# Shaping a nanobody against the Rae1 protein homolog

An aspartate, flanked by hydrophobic neighbours, puts a negative charge on one strand of our target, the Rae1 protein homolog. What should a nanobody offer such a surface? Every structure and outcome here is a computer's prediction about the interface, and none is measured.

The target sequence: MHTGPVLDVCWSDDGSKVFTASCDKTTKMWDLNSNQTIQIAQHEDPIRTIHWIKAPNYSCVMTDSLDKTLKFWDTSSPNPMMTSRVNLL

The starting nanobody: DVQLQESGGGLVQAGGSLRLSCAASGSITSDMIMGWWRQAPGKEREFVARIKIDGDTRLADSVKGRFTISIDSAENTLALQMNRLKPEDTAVYYCFAQEDGLYWGQGTQVTVSS

Numbering runs sequentially along each chain, without an antibody scheme. At the start, the binder's CDR2 residues R50, K52 and R58 form salt bridges with that aspartate, target D8. Binder W37, R45, F47 and F96 gather around target W11, while CDR3 also reaches target V6, V18 and T20. Each trial makes its swaps on the parent, the best design so far.

## G101→H + L102→Q

In CDR3, G101 grazes target W30 and L102 rests on target V18. Would polar side chains suit this patch?

Predicted binding is far weaker, with no reliable placement of the binder. Losing leucine's hydrophobic contact or crowding the glycine site could be responsible.

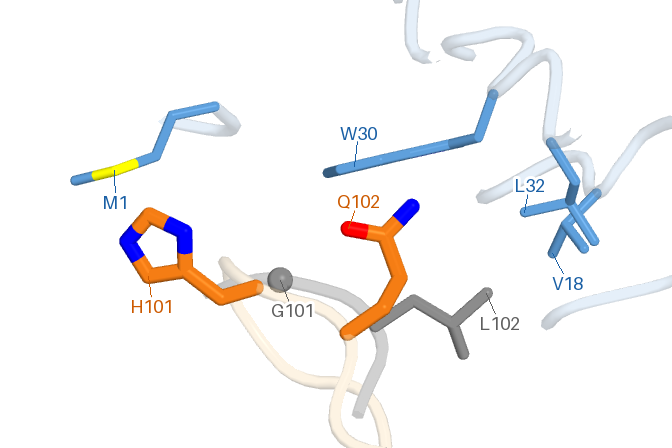
G101→H + L102→Q laid onto the parent's pose near target V18 and W30, with old side chains gray, new ones orange and target residues blue. Dashes in these pictures mark polar contacts in a single prediction; the text follows the consensus of the predictions, so the two can differ.

## I33→L + Q98→I

I33 in CDR1 lies against target V6, L7 and D8, and Q98 in CDR3 against target V6 and T20. What comes of reshaping one and making the other nonpolar?

The pair comes out ahead in the prediction and becomes the parent. L33 meets target D8 and V9, while I98 and binder F96 both add target V9. Binder K52 gains a hydrogen bond to the target's R48 backbone. Better burial of V9 is a plausible reason, though neither swap can take the credit alone.

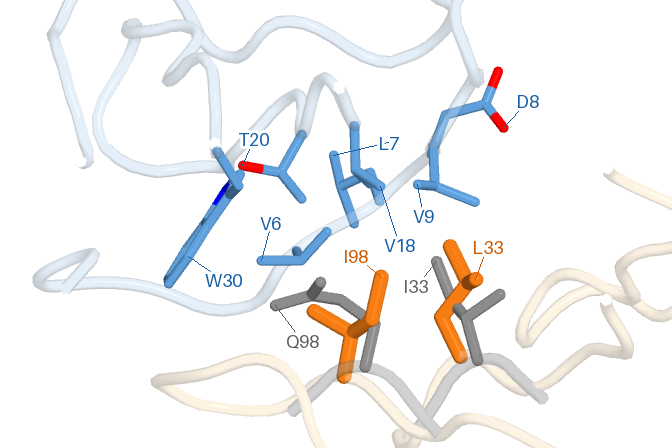
I33→L + Q98→I beside target V6, D8, V9 and T20.

## L33→R + I98→V

L33 touches target D8 and V9, and I98 covers target V6, V9 and T20. Could an arginine exploit the aspartate while a valine keeps the cover?

These swaps are expected to hurt badly, and no convincing complex emerges. Arginine may bring charge too close to hydrophobic V9, and valine may leave a gap.

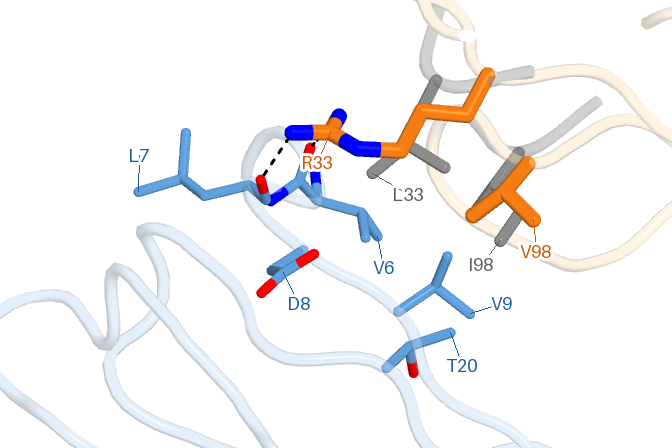
L33→R + I98→V near target V6, D8, V9 and T20.

## L33→A + D100→S

While L33 leans on target D8 and V9, D100 in CDR3 only brushes target M1. What if both shrink?

The variant falls far behind in the prediction. The binder shifts, bringing A33 to target W11 and costing binder W37 its contact there, while S100 makes a backbone hydrogen bond with target H2. Leucine's bulk may help hold the binder in register.

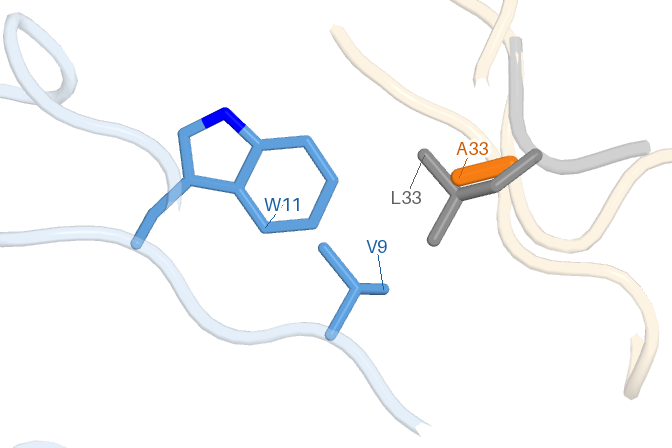
L33→A near target V9 and W11, with the parent laid onto the new pose.

## K52→W + R58→W

In CDR2, K52 touches target D8 and bonds to the target's R48 backbone. R58 pairs with D8 and hydrogen-bonds to target H51 and the I50 backbone. Can broad aromatic rings do these jobs?

Computed binding is much weaker, and the binder finds no dependable position. The likely cost is the positive charge removed around D8, perhaps compounded by bulk.

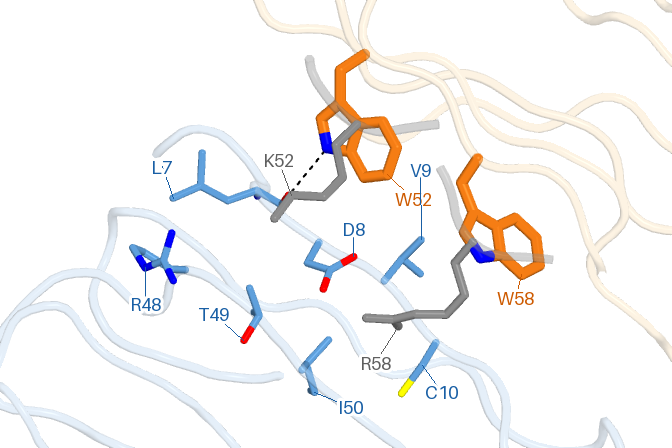
K52→W + R58→W near target D8, R48 and I50.

## I98→T + G101→D

I98 spans target V6, V9 and T20, and G101 just reaches target W30. How does a more polar CDR3 fare?

Predicted binding is about level, so the parent stays. T98 keeps only V6, but D101 settles against W30, and binder E99 and D100 gain backbone hydrogen bonds to target V6 and H2. These gains may offset the lost packing.

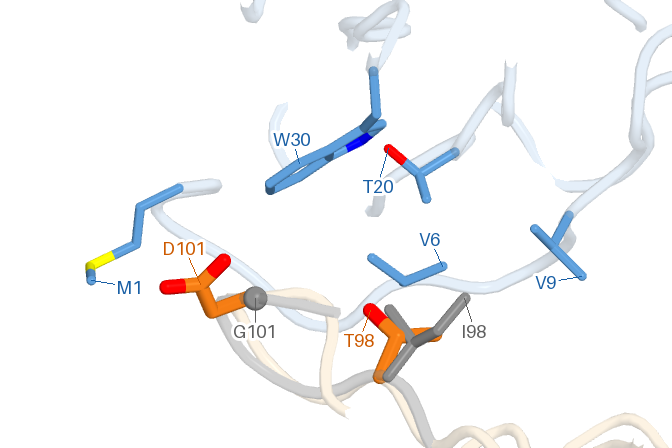
I98→T + G101→D beside target V6, V9, T20 and W30.

## R50→N + E99→L

R50 in CDR2 forms a salt bridge with target D8 and lies along target V9, while E99 in CDR3 has no lasting partner. Can both charges go?

The prediction puts this variant far behind, without a trustworthy pose. Suspicion falls on R50→N, since asparagine lacks arginine's charge and reach.

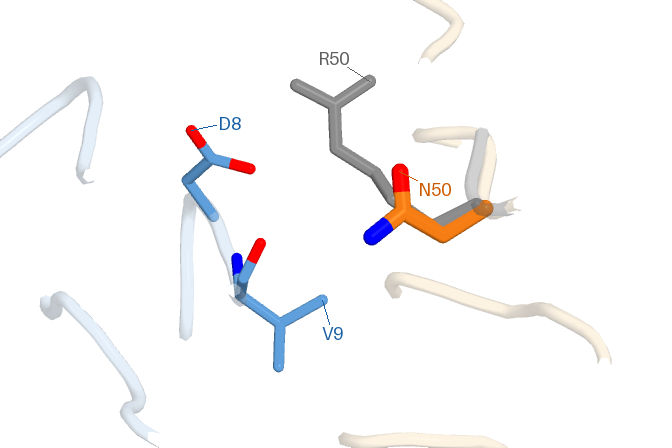
R50→N laid onto the parent's pose beside target D8 and V9.

## R58→K + D100→A

R58 engages target D8, I50 and H51, while D100 skims target M1. Is keeping a positive charge at 58 enough?

Modelled binding is much weaker. K58 loses the salt bridge and hydrogen bonds, and binder K52 releases target R48, although A100 contacts M1 and bonds to the target's H2 backbone. Lysine's single amine probably cannot replace the spread of donors on arginine's guanidinium group.

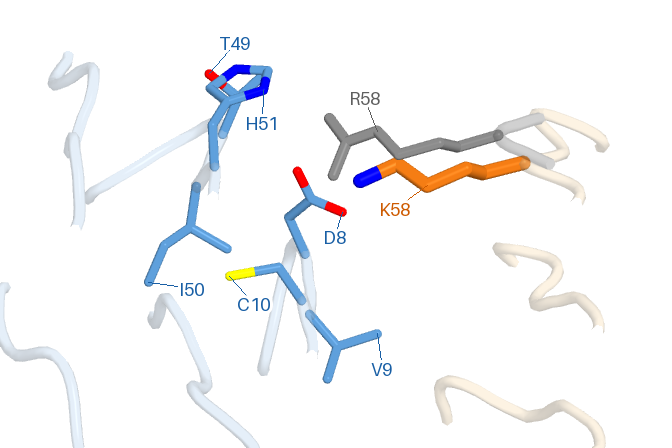
R58→K near target D8, V9, I50 and H51.

## F96→I + G101→L

F96 in CDR3 sits against target V9 and W11, and G101 lies at the edge of target W30. Will branched hydrophobic side chains serve?

They are expected to hurt greatly, leaving the binder's placement uncertain. Isoleucine may not fill the ring's space, and leucine may crowd the loop.

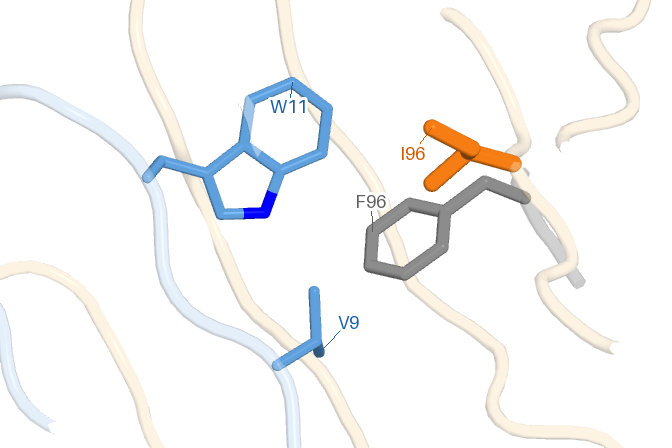
F96→I beside target V9 and W11.

## R58→K + E99→D

R58 holds target D8, I50 and H51, and E99 holds nothing steadily. What happens when lysine comes with a conservative second swap?

Predicted binding is weaker than the parent's. D99 scarcely reaches target V6, K58 only brushes target V9 and I50, and binder K52 again loses target R48. The repeated pattern points toward the missing arginine.

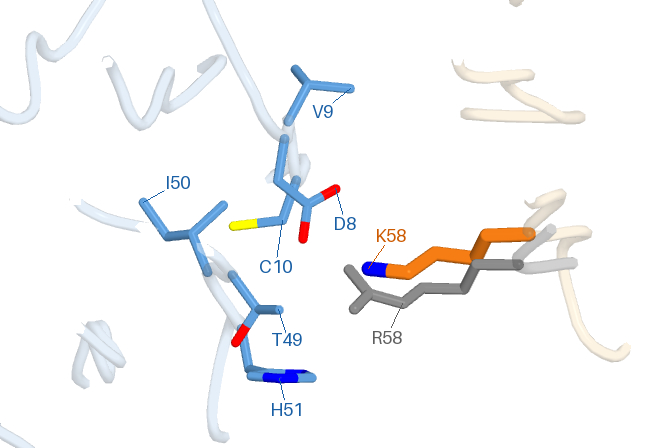
R58→K alongside target D8, V9, I50 and H51.

## L33→I + D100→S

L33 contacts target D8 and V9, and D100 grazes target M1. With I98 in place, does it matter which isomer occupies position 33?

This pair comes out behind in the prediction. I33 returns to target V6, L7 and D8, binder F96 loses V9, and binder K52 loses target R48, though S100 bonds to the target's H2 backbone. The reversal of earlier gains suggests that leucine's branching fits better.

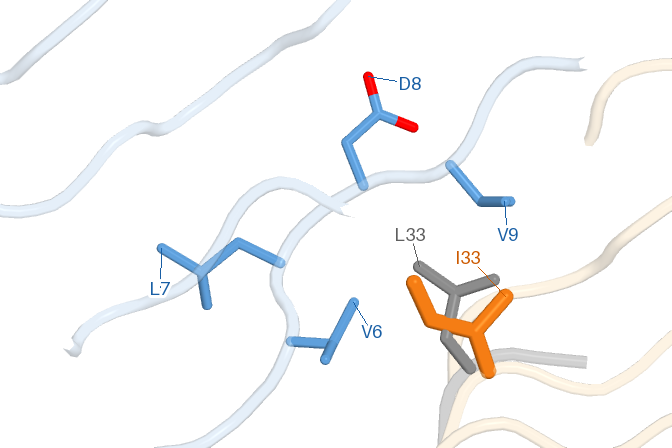
L33→I beside target V6, L7, D8 and V9.

## E99→P + D100→N

E99 has no regular target contact, and D100 hardly meets target M1. Can changing such peripheral residues make a difference?

Predicted binding is stronger, and this design becomes the parent. P99 lightly touches target G4, P5 and V6, while N100 rests on M1 and bonds backbone to backbone with target H2. That bond also appears in losing variants, so it is not sufficient. Proline may steady the loop, and shedding negative charge may help.

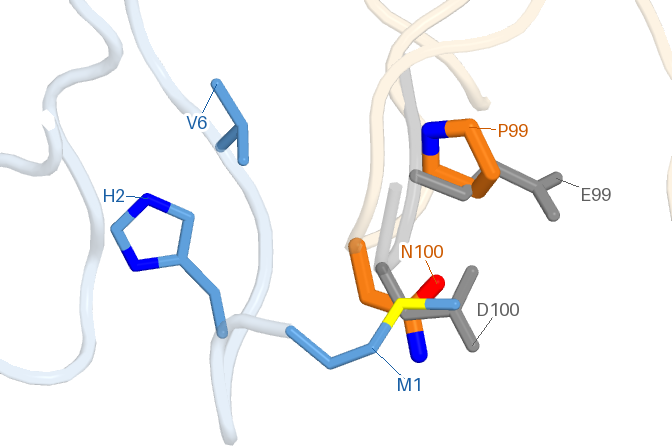
E99→P + D100→N near target M1, H2 and V6.

## R50→N + L102→D

R50 engages target D8 and V9, and L102 now covers target V18 and W30. Can the new parent accept short polar replacements?

Expected binding drops steeply, and no credible pose remains. Losing a salt bridge and putting a carboxylate against a hydrophobic patch are both probable costs.

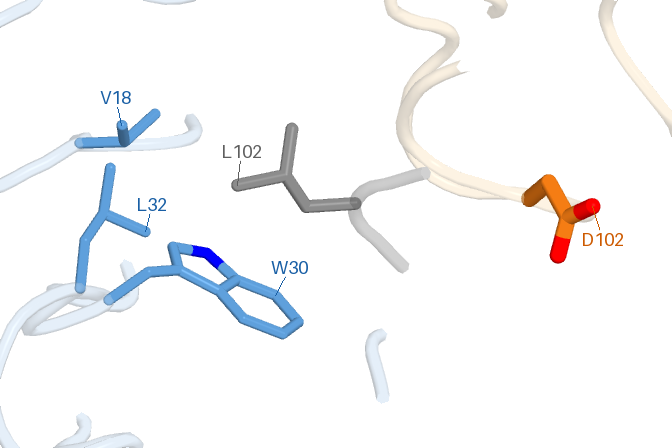
L102→D laid onto the parent's pose near target V18, W30 and L32.

## F96→V + N100→H

F96 touches target V9 and W11, while N100 meets target M1 and H2. What if one position loses a ring and the other gains one?

The exchange is expected to hurt. H100 keeps the H2 bond and meets target G4, but V96 has no stable contact, and binder W37 loses W11. Valine seems too short to complete that hydrophobic cluster.

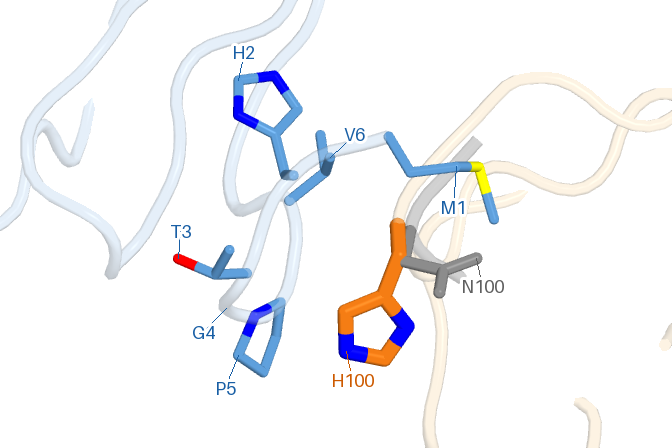
N100→H along target M1 through V6.

## L33→Y + K52→V

Both old residues touch target D8, with L33 also on target V9 and K52 bonded to the target's R48 backbone. Would a larger 33 and a smaller 52 fit?

In the prediction they fall far behind, with no settled docking. Tyrosine may be too bulky, and valine offers neither charge nor a side-chain hydrogen bond.

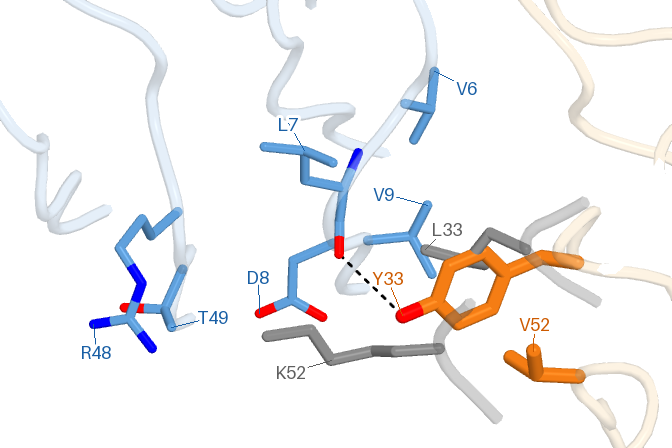
L33→Y + K52→V near target D8, V9 and R48.

## L102→V + Y103→T

L102 lies over target V18 and W30, and its CDR3 neighbour Y103 skims target M1. Can this end of the loop be trimmed?

Predicted binding is far weaker. V102 keeps W30 but loses V18, and T103 has no lasting contact, although binder D31 and K52 pick up target P5 and L7. Leucine's reach may matter, but the contacts do not fully explain so large a drop.

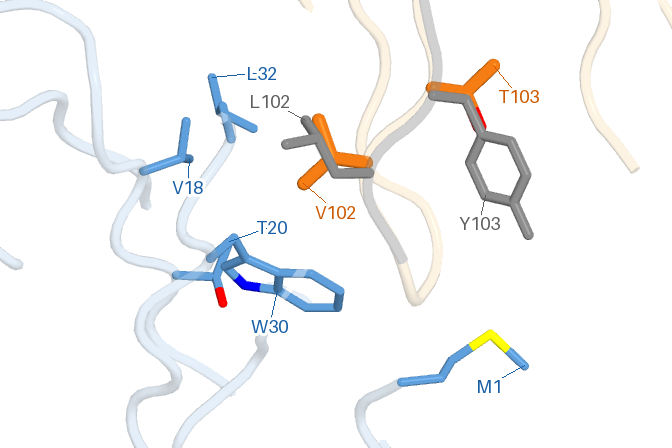
L102→V + Y103→T near target M1, V18 and W30.

## R58→F + F96→W

In this parent, R58 pairs with target D8 and bonds to the backbone of target V9 and I50, while F96 touches V9 and target W11. Does more aromatic surface pay?

Modelled binding is weaker. W96 keeps the old ring's partners, but F58 makes no steady contact, and binder K52 trades its bond to target R48 for a salt bridge with D8. Losing arginine's network is the likelier cause.

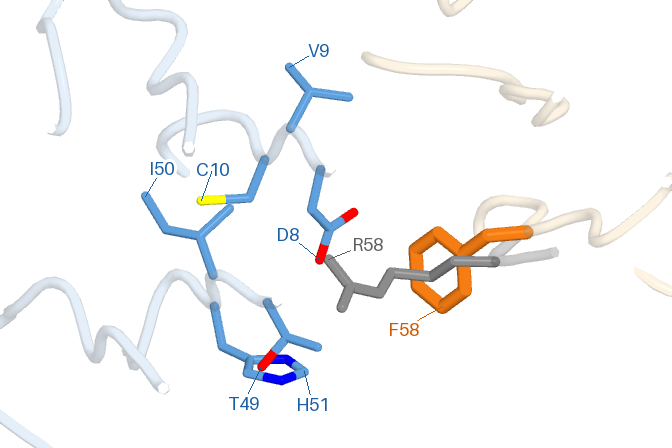
R58→F near target D8, V9 and I50.

## What this target wants

The best design carries I33→L + Q98→I + E99→P + D100→N. Its predicted binding is far stronger than the starting nanobody's, and its interface is modelled with confidence.

Its sequence: DVQLQESGGGLVQAGGSLRLSCAASGSITSDMLMGWWRQAPGKEREFVARIKIDGDTRLADSVKGRFTISIDSAENTLALQMNRLKPEDTAVYYCFAIPNGLYWGQGTQVTVSS

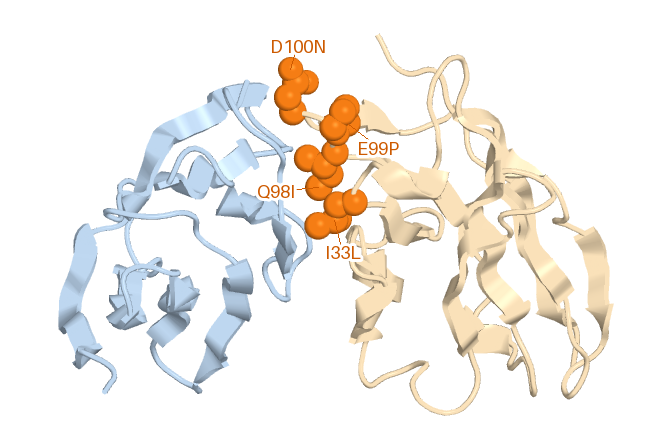
The final complex, with the target pale blue, the binder pale orange and the side chains of I33→L + Q98→I + E99→P + D100→N as orange spheres.

Around target D8, the predictions favor long, positive hydrogen-bond donors: binder R50, K52 and R58. Every variant that replaces one falls behind, even with lysine at 58.

Next to those charges, they favor closely fitted hydrophobic side chains: leucine at binder 33 against target V9, phenylalanine at 96 against V9 and W11, isoleucine at 98 across V6, V9 and T20, and leucine at 102 over V18 and W30. Position 98 has some latitude, since threonine holds level alongside G101→D. Near the start of the target chain, the neutral binder pair P99 and N100 is preferred to the original acids. Framework W37, R45, F47 and W104 complete the interface around target W11 and L32, though no trial changes them.

Because the swaps come in pairs, each preference is an inference. Taken together, the predictions advise against removing positive charge from CDR2, shrinking 96 or 102, making 102 polar, or departing from leucine's shape at 33.